# Antibody Fv variants against the AIMP2 GST C-terminal domain

The starting design was an antibody Fv modelled against a mostly helical face of the GST C-terminal domain of mouse aminoacyl tRNA synthase complex-interacting multifunctional protein 2 (AIMP2).

Target: LFGQKHNAVTLTLIDSWVDIAMFQLREGSSKEKAAVFRSMNSALGRSPWLVGNELTVADVVLWSVLQQTGGSSGAAPTNVQRWLKSCENLAPFSTALQ

Starting design: VH: QVQLQESGPGLVKPSETLSLTCTVSGFSPTSYQDHWVRQAPGKGLEWLGVIFYNGITYYNTPFTSRLTISVDTSKNQFSLKLSSVTAADTAVYYCARIGSIRNAHWGQGTLVTVSS VL: EIVLTQSPDFQSVTPKEKVTITCRASQSVIFPLHWYQQKPDQSPKLLIKHETILMSGIPSRFSGSGSGTDFTLTINSLEAEDAATYYCQQTGSGPFTFGQGTKLEIK

Backbone model:
Amino acid sequence: LFGQKHNAVTLTLIDSWVDIAMFQLREGSSKEKAAVFRSMNSALGRSPWLVGNELTVADVVLWSVLQQTGGSSGAAPTNVQRWLKSCENLAPFSTALQ
Amino acid sequence: QVQLQESGPGLVKPSETLSLTCTVSGFSPTSYQDHWVRQAPGKGLEWLGVIFYNGITYYNTPFTSRLTISVDTSKNQFSLKLSSVTAADTAVYYCARIGSIRNAHWGQGTLVTVSS
Amino acid sequence: EIVLTQSPDFQSVTPKEKVTITCRASQSVIFPLHWYQQKPDQSPKLLIKHETILMSGIPSRFSGSGSGTDFTLTINSLEAEDAATYYCQQTGSGPFTFGQGTKLEIK
């Protein structure tokens, strides 16, 4: 994660996920949050992490916001549930983001 | 308020280099993406490329050999150079900055005409 | 490269009617897809980000929907000021691409 090189397309995707986390997922309506979960589930159907085959800050931020807001881990779509289990190793980063 | 303004010559001769600068004023986040988009008269929008605050670039496929985008963070400016222009490069050129919260700020656009 | 094809290219519409503009992608667009409005002699204005999220200050008559290859911009009760050209844009895969545009005129 730290020191990773990203091309511009990957950076653009990371920025988009961070934007979603900071606003729609954290503070959005139930409809907006459901849309975020659908987008996450679709992305995670094609790769193990939100932006590809490697963990990025997008995963850390999305997971941290979900932990802070008490996200619906038991009601999450299938690929998101799998991703949540993969993110359990991110607990130290969640605390640092507070 | 964030404002963007394109500047540069409005007339460029064929085979020469088109050079534009976008000046950003107002609050500027430390993490941003700067885009160039153009629009030929009567035509749609064409994305040219992006540069991030850290200098990483990506150019649309037809332009990879002719396009250079650069950023000067100390002057809050970014620029476009398009080499070997032809009449097909006649367009309105827009600059845009996208900050960390997906707020998009566009310049007013500047017409560049490529003519002998 | 993902080609975005909008439909229709042009539509003349009576005020208060519902307008639907579609954007079809040549490959699945997982995330994100955006919609822009451009009035004559103006720069593009972001209306909807991320398929469905209405930007601040945009009237609630605008909405976006869709996923995968099929996306829709809807204007539920057209106002005269909505006469403009509308573009979809994807930024999920490089190069980033715009649809060809849909011009709406008010009858």

Numbering is sequential along each chain. Binder residues are labelled heavy or light, and all others are the target's.

Heavy CDR2 covered Asn7 to Thr12, light CDR1 reached from Ser16 across to Arg46, and light Lys49 formed a salt bridge with Asp19. All structures and outcomes here were computed, not measured. Each design was made from the running best, and only improvements were carried forward.

## Heavy R102L, light F96R

Heavy Arg102 had rested against Asp19, and light Phe96 against Val9 and Thr12. With both mutations applied, predicted binding was greatly reduced. No reliable pose emerged. Removing a positive charge beside an aspartate and adding one beside a valine could each be costly.

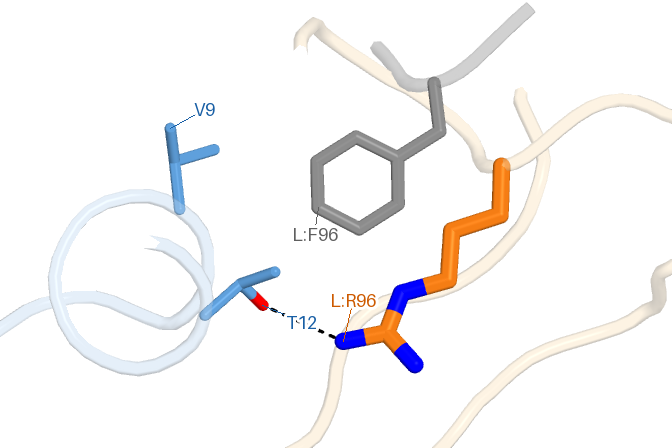
Light F96R near Val9 and Thr12, with the old side chain gray, the new one orange and target residues blue. Only one of the repeated predictions is pictured each time, with dashes for its possible hydrogen bonds; the text goes by what most predictions agree on, which may be fewer bonds.

## Heavy Q33S, light I53H and S93Y

Heavy Gln33 had hydrogen-bonded to Asp15, light Ile53 met Gln24, and light Ser93 grazed Val9. Following these mutations, the modelled complex showed impaired binding. Its pose was uncertain, though serine may be too short to reach Asp15.

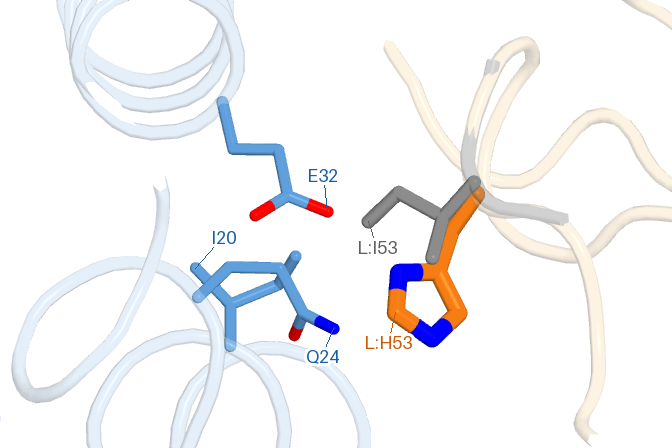
Light I53H, overlaid on the earlier design's pose, with Ile20, Gln24 and Glu32.

## Heavy I101Q, light G94S

Heavy Ile101 had leaned on Phe23, while light Gly94 skimmed Val9. The predicted outcome was a large loss of affinity. The Fv could not be placed reliably. Glutamine may suit Phe23 poorly, or light CDR3 may need glycine's flexibility.

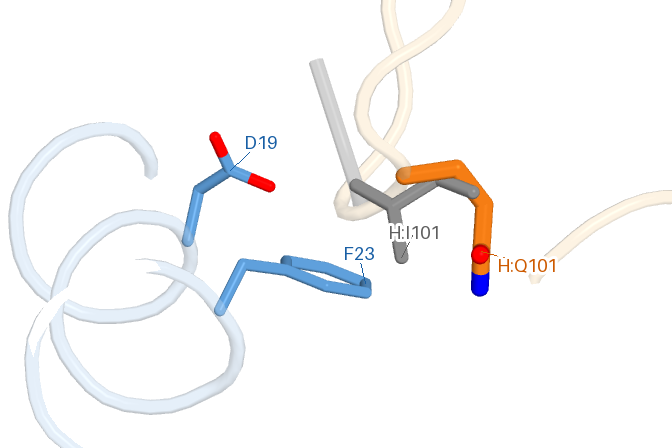
Heavy I101Q with Asp19 and Phe23.

## Heavy F52H and I56A

In CDR2, heavy Phe52 had covered Ala8, Leu11 and Thr12, and heavy Ile56 touched Asn7 and Ala8. With the pair applied, predicted binding was greatly enhanced, and this became the running best.

Heavy His52 kept Leu11 and added a hydrogen bond to Asp15, heavy Ala56 kept Ala8, and light Phe31 gained Leu13. Smaller side chains probably let the loop settle against the helix, though neither mutation was tested alone.

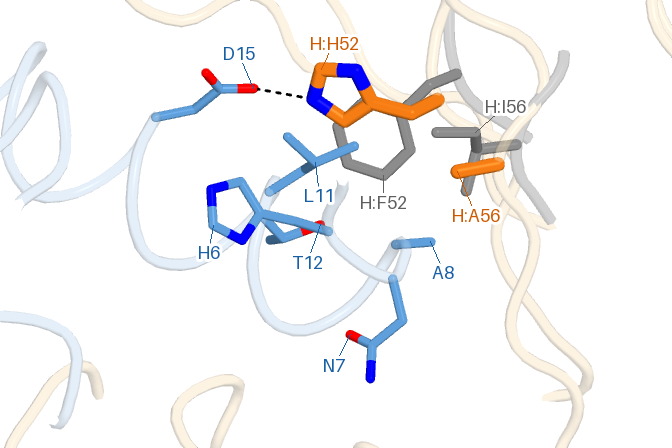
Heavy F52H and I56A with Asn7, Ala8, Leu11, Thr12 and Asp15.

## Heavy H52Y, light I53T and M55L

Heavy His52 had engaged Leu11 and Asp15, light Ile53 lay against Ile20 and Gln24, and light Met55 had no stable contact. Following these mutations, computed binding was severely impaired. Heavy Tyr52 kept both partners, while light Thr53 hydrogen-bonded to Gln24 but left Ile20. Tyrosine's bulk or the lost nonpolar contact may be responsible.

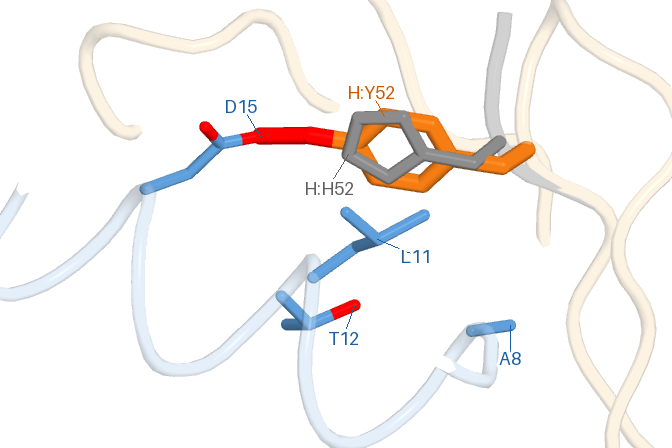
Heavy H52Y with Ala8, Leu11, Thr12 and Asp15.

## Light T52N and S93K

Light Thr52 and light Ser93 had only brushed Ala35 and Val9, respectively. The prediction for this pair was a loss of affinity. Both replacements stayed peripheral, while light His50 lost Asp19 and heavy Arg102 gained Phe23. The local contacts do not explain the decline.

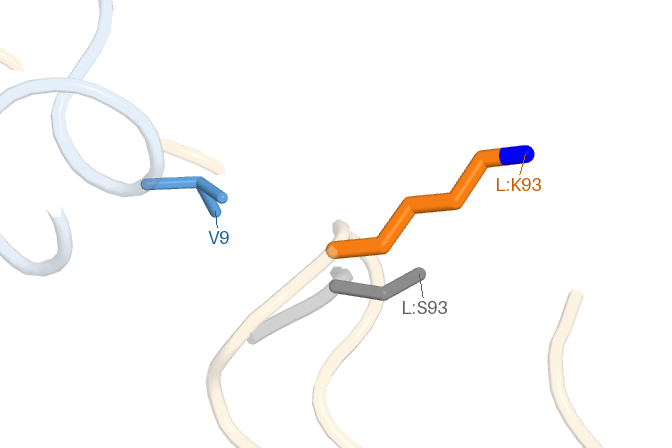
Light S93K with Val9.

## Heavy Y58A, light K49T and G94D

Heavy Tyr58 had rested on Val9, light Gly94 grazed it, and light Lys49, in the framework, paired with Asp19. With all three applied, expected binding fell sharply.

The salt bridge vanished, heavy Ala58 only skimmed Ala8, and light Asp94 pressed against Val9. The pose shifted, drawing light Ile30 off Ala43 and Arg46. Losing a charge pair while putting a carboxylate against a nonpolar side chain plausibly hurt.

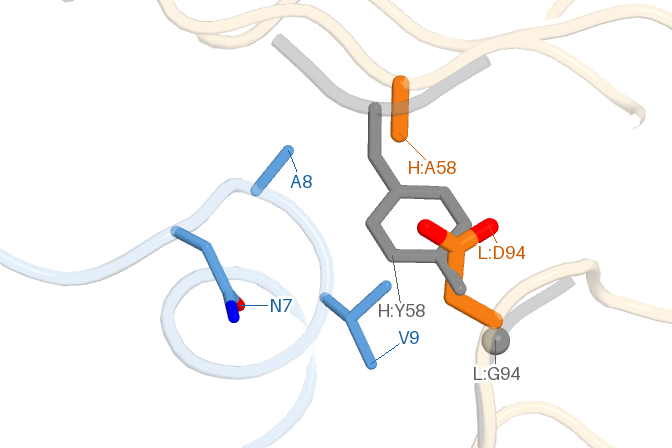
Heavy Y58A and light G94D with Asn7, Ala8 and Val9.

## Heavy S31Y and H52F, light F96R

Heavy Ser31 had brushed Asp15, heavy His52 held Leu11 and Asp15, and light Phe96 covered Val9 and Thr12. Following these mutations, the modelled complex showed much weaker binding.

In a shifted pose, heavy Tyr31 found no lasting partner, heavy Phe52 met Ala8 and Leu11 without bonding to Asp15, and light Arg96 hydrogen-bonded to Thr12. That bond probably could not replace the aromatic cover over Val9, although the heavy mutations may share the cost.

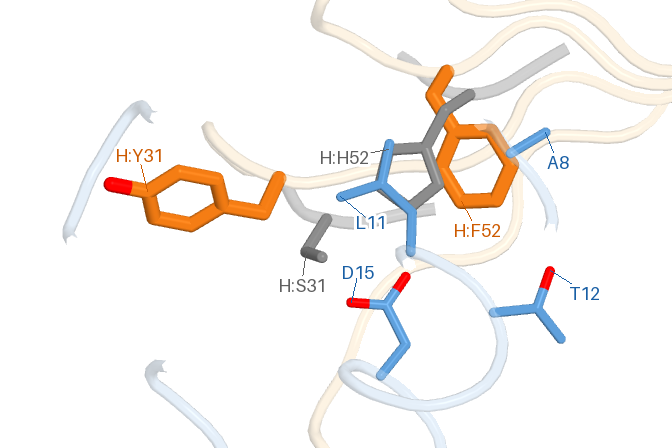
Heavy H52F and S31Y with Ala8, Leu11, Thr12 and Asp15.

## Light K49H and S93M

Light Lys49 had paired with Asp19, and light Ser93 lay at the edge of Val9. The predicted outcome was lower affinity. Light His49 met Gln24 instead, light Met93 made no stable contact, and light Phe31 lost Ile20. New heavy-chain hydrogen bonds to Thr12 and Asp19 apparently did not make up for the salt bridge, which a mostly neutral histidine would struggle to form.

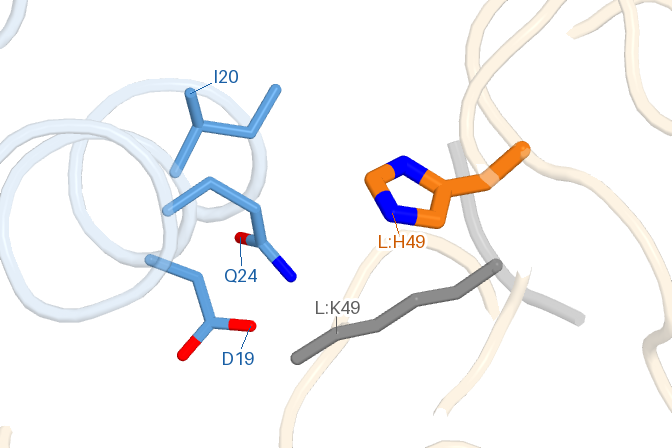
Light K49H with Asp19, Ile20 and Gln24.

## Heavy V50M, light F31W and F96T

Heavy Val50 had grazed Ala8, light Phe31 nestled among Leu13, Ser16, Trp17 and Ile20, and light Phe96 covered Val9 and Thr12. With these applied, predicted binding was much reduced. No dependable pose was found. Tryptophan may overfill its site, and threonine offers far less nonpolar surface than phenylalanine.

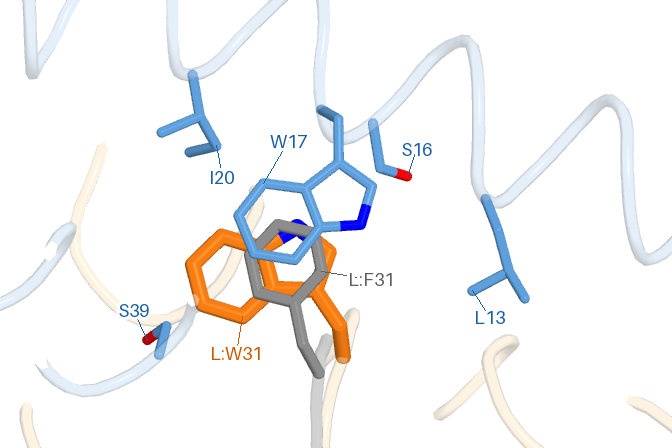
Light F31W with Leu13, Ser16, Trp17, Ile20 and Ser39.

## Heavy T57V, light S93P

Heavy Thr57 had marginal contact with Ala8, as did light Ser93 with Val9. Following the two mutations, computed binding was badly impaired. Heavy Val57 stayed marginal and light Pro93 brushed Arg46. Despite gains elsewhere, light Phe96 lost Val9 and light His50 lost Asp19, suggesting that the rigid proline reshaped light CDR3.

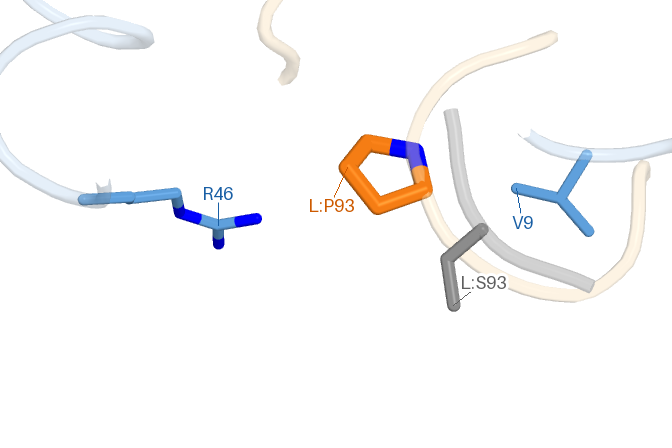
Light S93P with Val9 and Arg46.

## Heavy H52L and Y58A, light G92Q

Heavy His52 had contacted Leu11 and Asp15, heavy Tyr58 lay on Val9, and light Gly92 skimmed Leu13. The predicted outcome was a gain of affinity, making this the running best.

Heavy Leu52 gave up the Asp15 bond and fitted against Ala8 and Leu11. Heavy Ala58 and light Gln92 made only glancing contacts, while light Ile30 gained Ser39 and light Thr52 hydrogen-bonded to Gln24. Leucine plausibly suits this nonpolar patch without a six-membered ring's bulk, but the three effects cannot be separated.

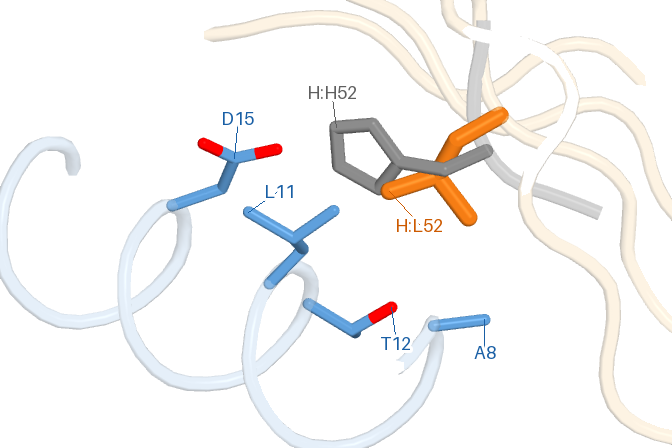
Heavy H52L with Ala8, Leu11, Thr12 and Asp15.

## Light I30T and F96Y

Light Ile30 had sat against Ser39, Ser42 and Ala43, and light Phe96 against Val9 and Thr12. With both applied, expected binding dropped steeply. The partners remained, with new hydrogen bonds from light Thr30 to Ser39, involving backbone, and from light Tyr96 to Thr12. Burying the hydroxyls may have cost more than those bonds returned.

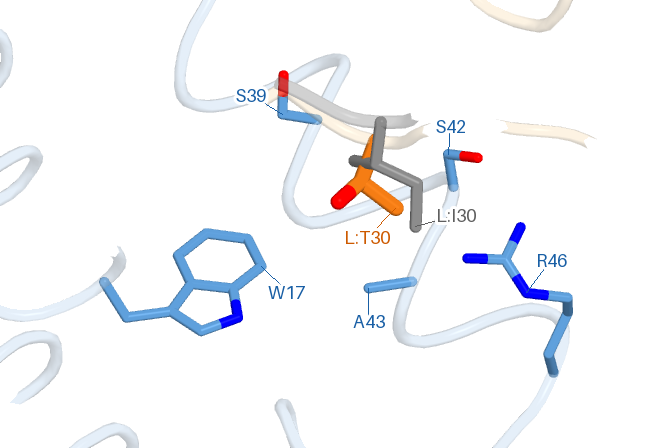
Light I30T with Trp17, Ser39, Ser42, Ala43 and Arg46.

## Heavy S31K, light E51T

Heavy Ser31 had just reached Asp15, and light Glu51 had no regular partner. Following these mutations, the modelled complex showed improved binding, and the design became the running best.

Neither new residue held a contact. However, heavy Tyr53 gained Leu11 and a hydrogen bond to Asp15, and heavy Asn54 bonded to the Gly3 backbone. Both mutations made the Fv more positive, which may suit a face bearing Asp15 and Asp19.

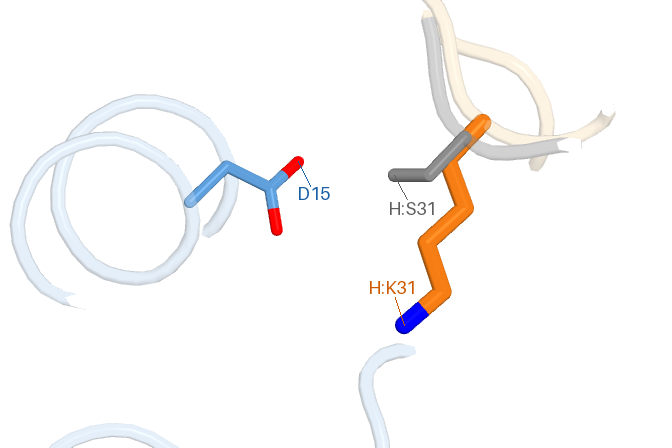
Heavy S31K with Asp15.

## Heavy I101H, light S28W

Heavy Ile101 by now only grazed Asp19, while light Ser28 hydrogen-bonded to Arg46. Predicted affinity was about the same, and the pair was not kept. Heavy His101 met Phe23 and made a backbone hydrogen bond to Asp19, and light Trp28 bonded to Ser42. Lost contacts with Gly3, Gln24 and Arg46 perhaps cancelled these gains.

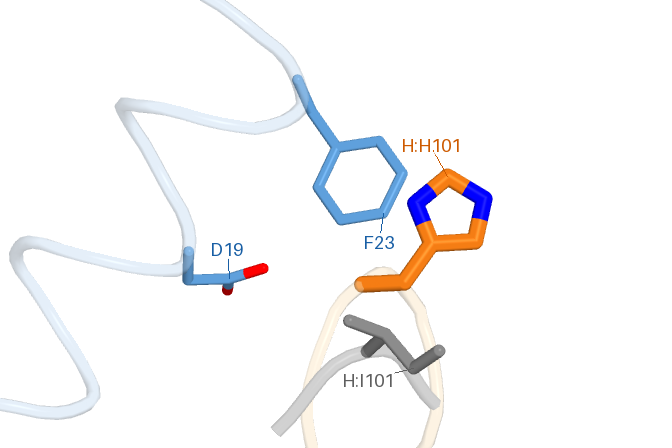
Heavy I101H with Asp19 and Phe23.

## Light I30F and P32G

Light Ile30 had spanned Ser39, Ser42, Ala43 and Arg46, and light Pro32 brushed Leu13 and Ser16. With both applied, predicted binding was greatly reduced. Light Phe30 kept those partners, but light Gly32 lost touch, and hydrogen bonds to Arg46 and Gly3 disappeared elsewhere. Glycine may have loosened light CDR1, or the ring may have crowded it.

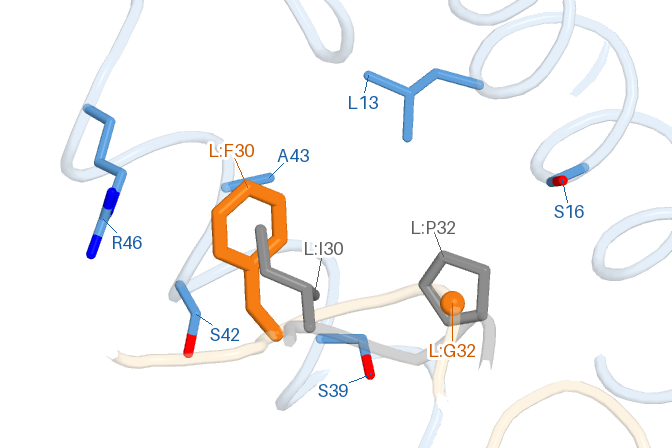
Light I30F and P32G with Leu13, Ser16, Ser39, Ser42, Ala43 and Arg46.

## Heavy S31K, F52L, I56A and Y58A with light E51T and G92Q

The overall best design carried these six mutations. It had a confidently modelled interface and was predicted to bind far better than the start.

Final design: VH: QVQLQESGPGLVKPSETLSLTCTVSGFSPTKYQDHWVRQAPGKGLEWLGVILYNGATAYNTPFTSRLTISVDTSKNQFSLKLSSVTAADTAVYYCARIGSIRNAHWGQGTLVTVSS VL: EIVLTQSPDFQSVTPKEKVTITCRASQSVIFPLHWYQQKPDQSPKLLIKHTTILMSGIPSRFSGSGSGTDFTLTINSLEAEDAATYYCQQTQSGPFTFGQGTKLEIK

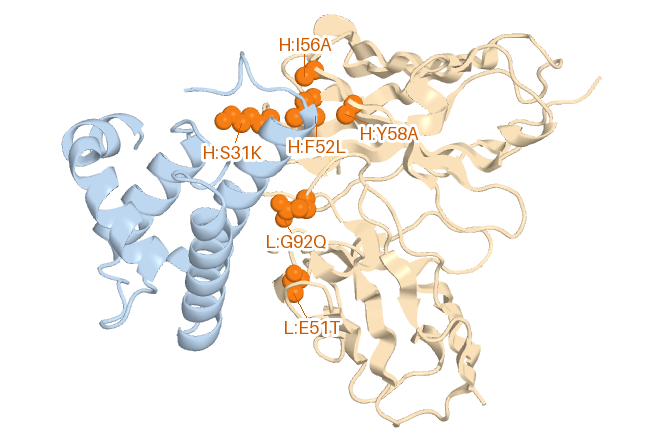
The final complex, with the target pale blue, the binder pale orange and side chains that differ from the start as orange spheres.

## What this target wants

The predictions favor a nonpolar light-chain core: light Ile30 against Ser42 and Ala43, light Phe31 against Trp17 and Ile20, and light Phe96 over Val9 and Thr12. They also favor polar partners around it, with light Lys49 and light His50 at Asp19, heavy Tyr53 at Asp15, and light Thr52 at Gln24. Near Ala8 and Leu11, the preferred designs had leucine or histidine at heavy 52 and alanine at heavy 56. A more positive rim may also help.

Since mutations always came in groups, the cautions are inferences. The predictions argue against large aromatics at heavy 52, polar or larger replacements in the light-chain core, removal of light Lys49, and changes to light Pro32, light Ser93 or light Gly94, which may set loop shape. Extra hydrogen bonds alone were a poor guide to predicted affinity.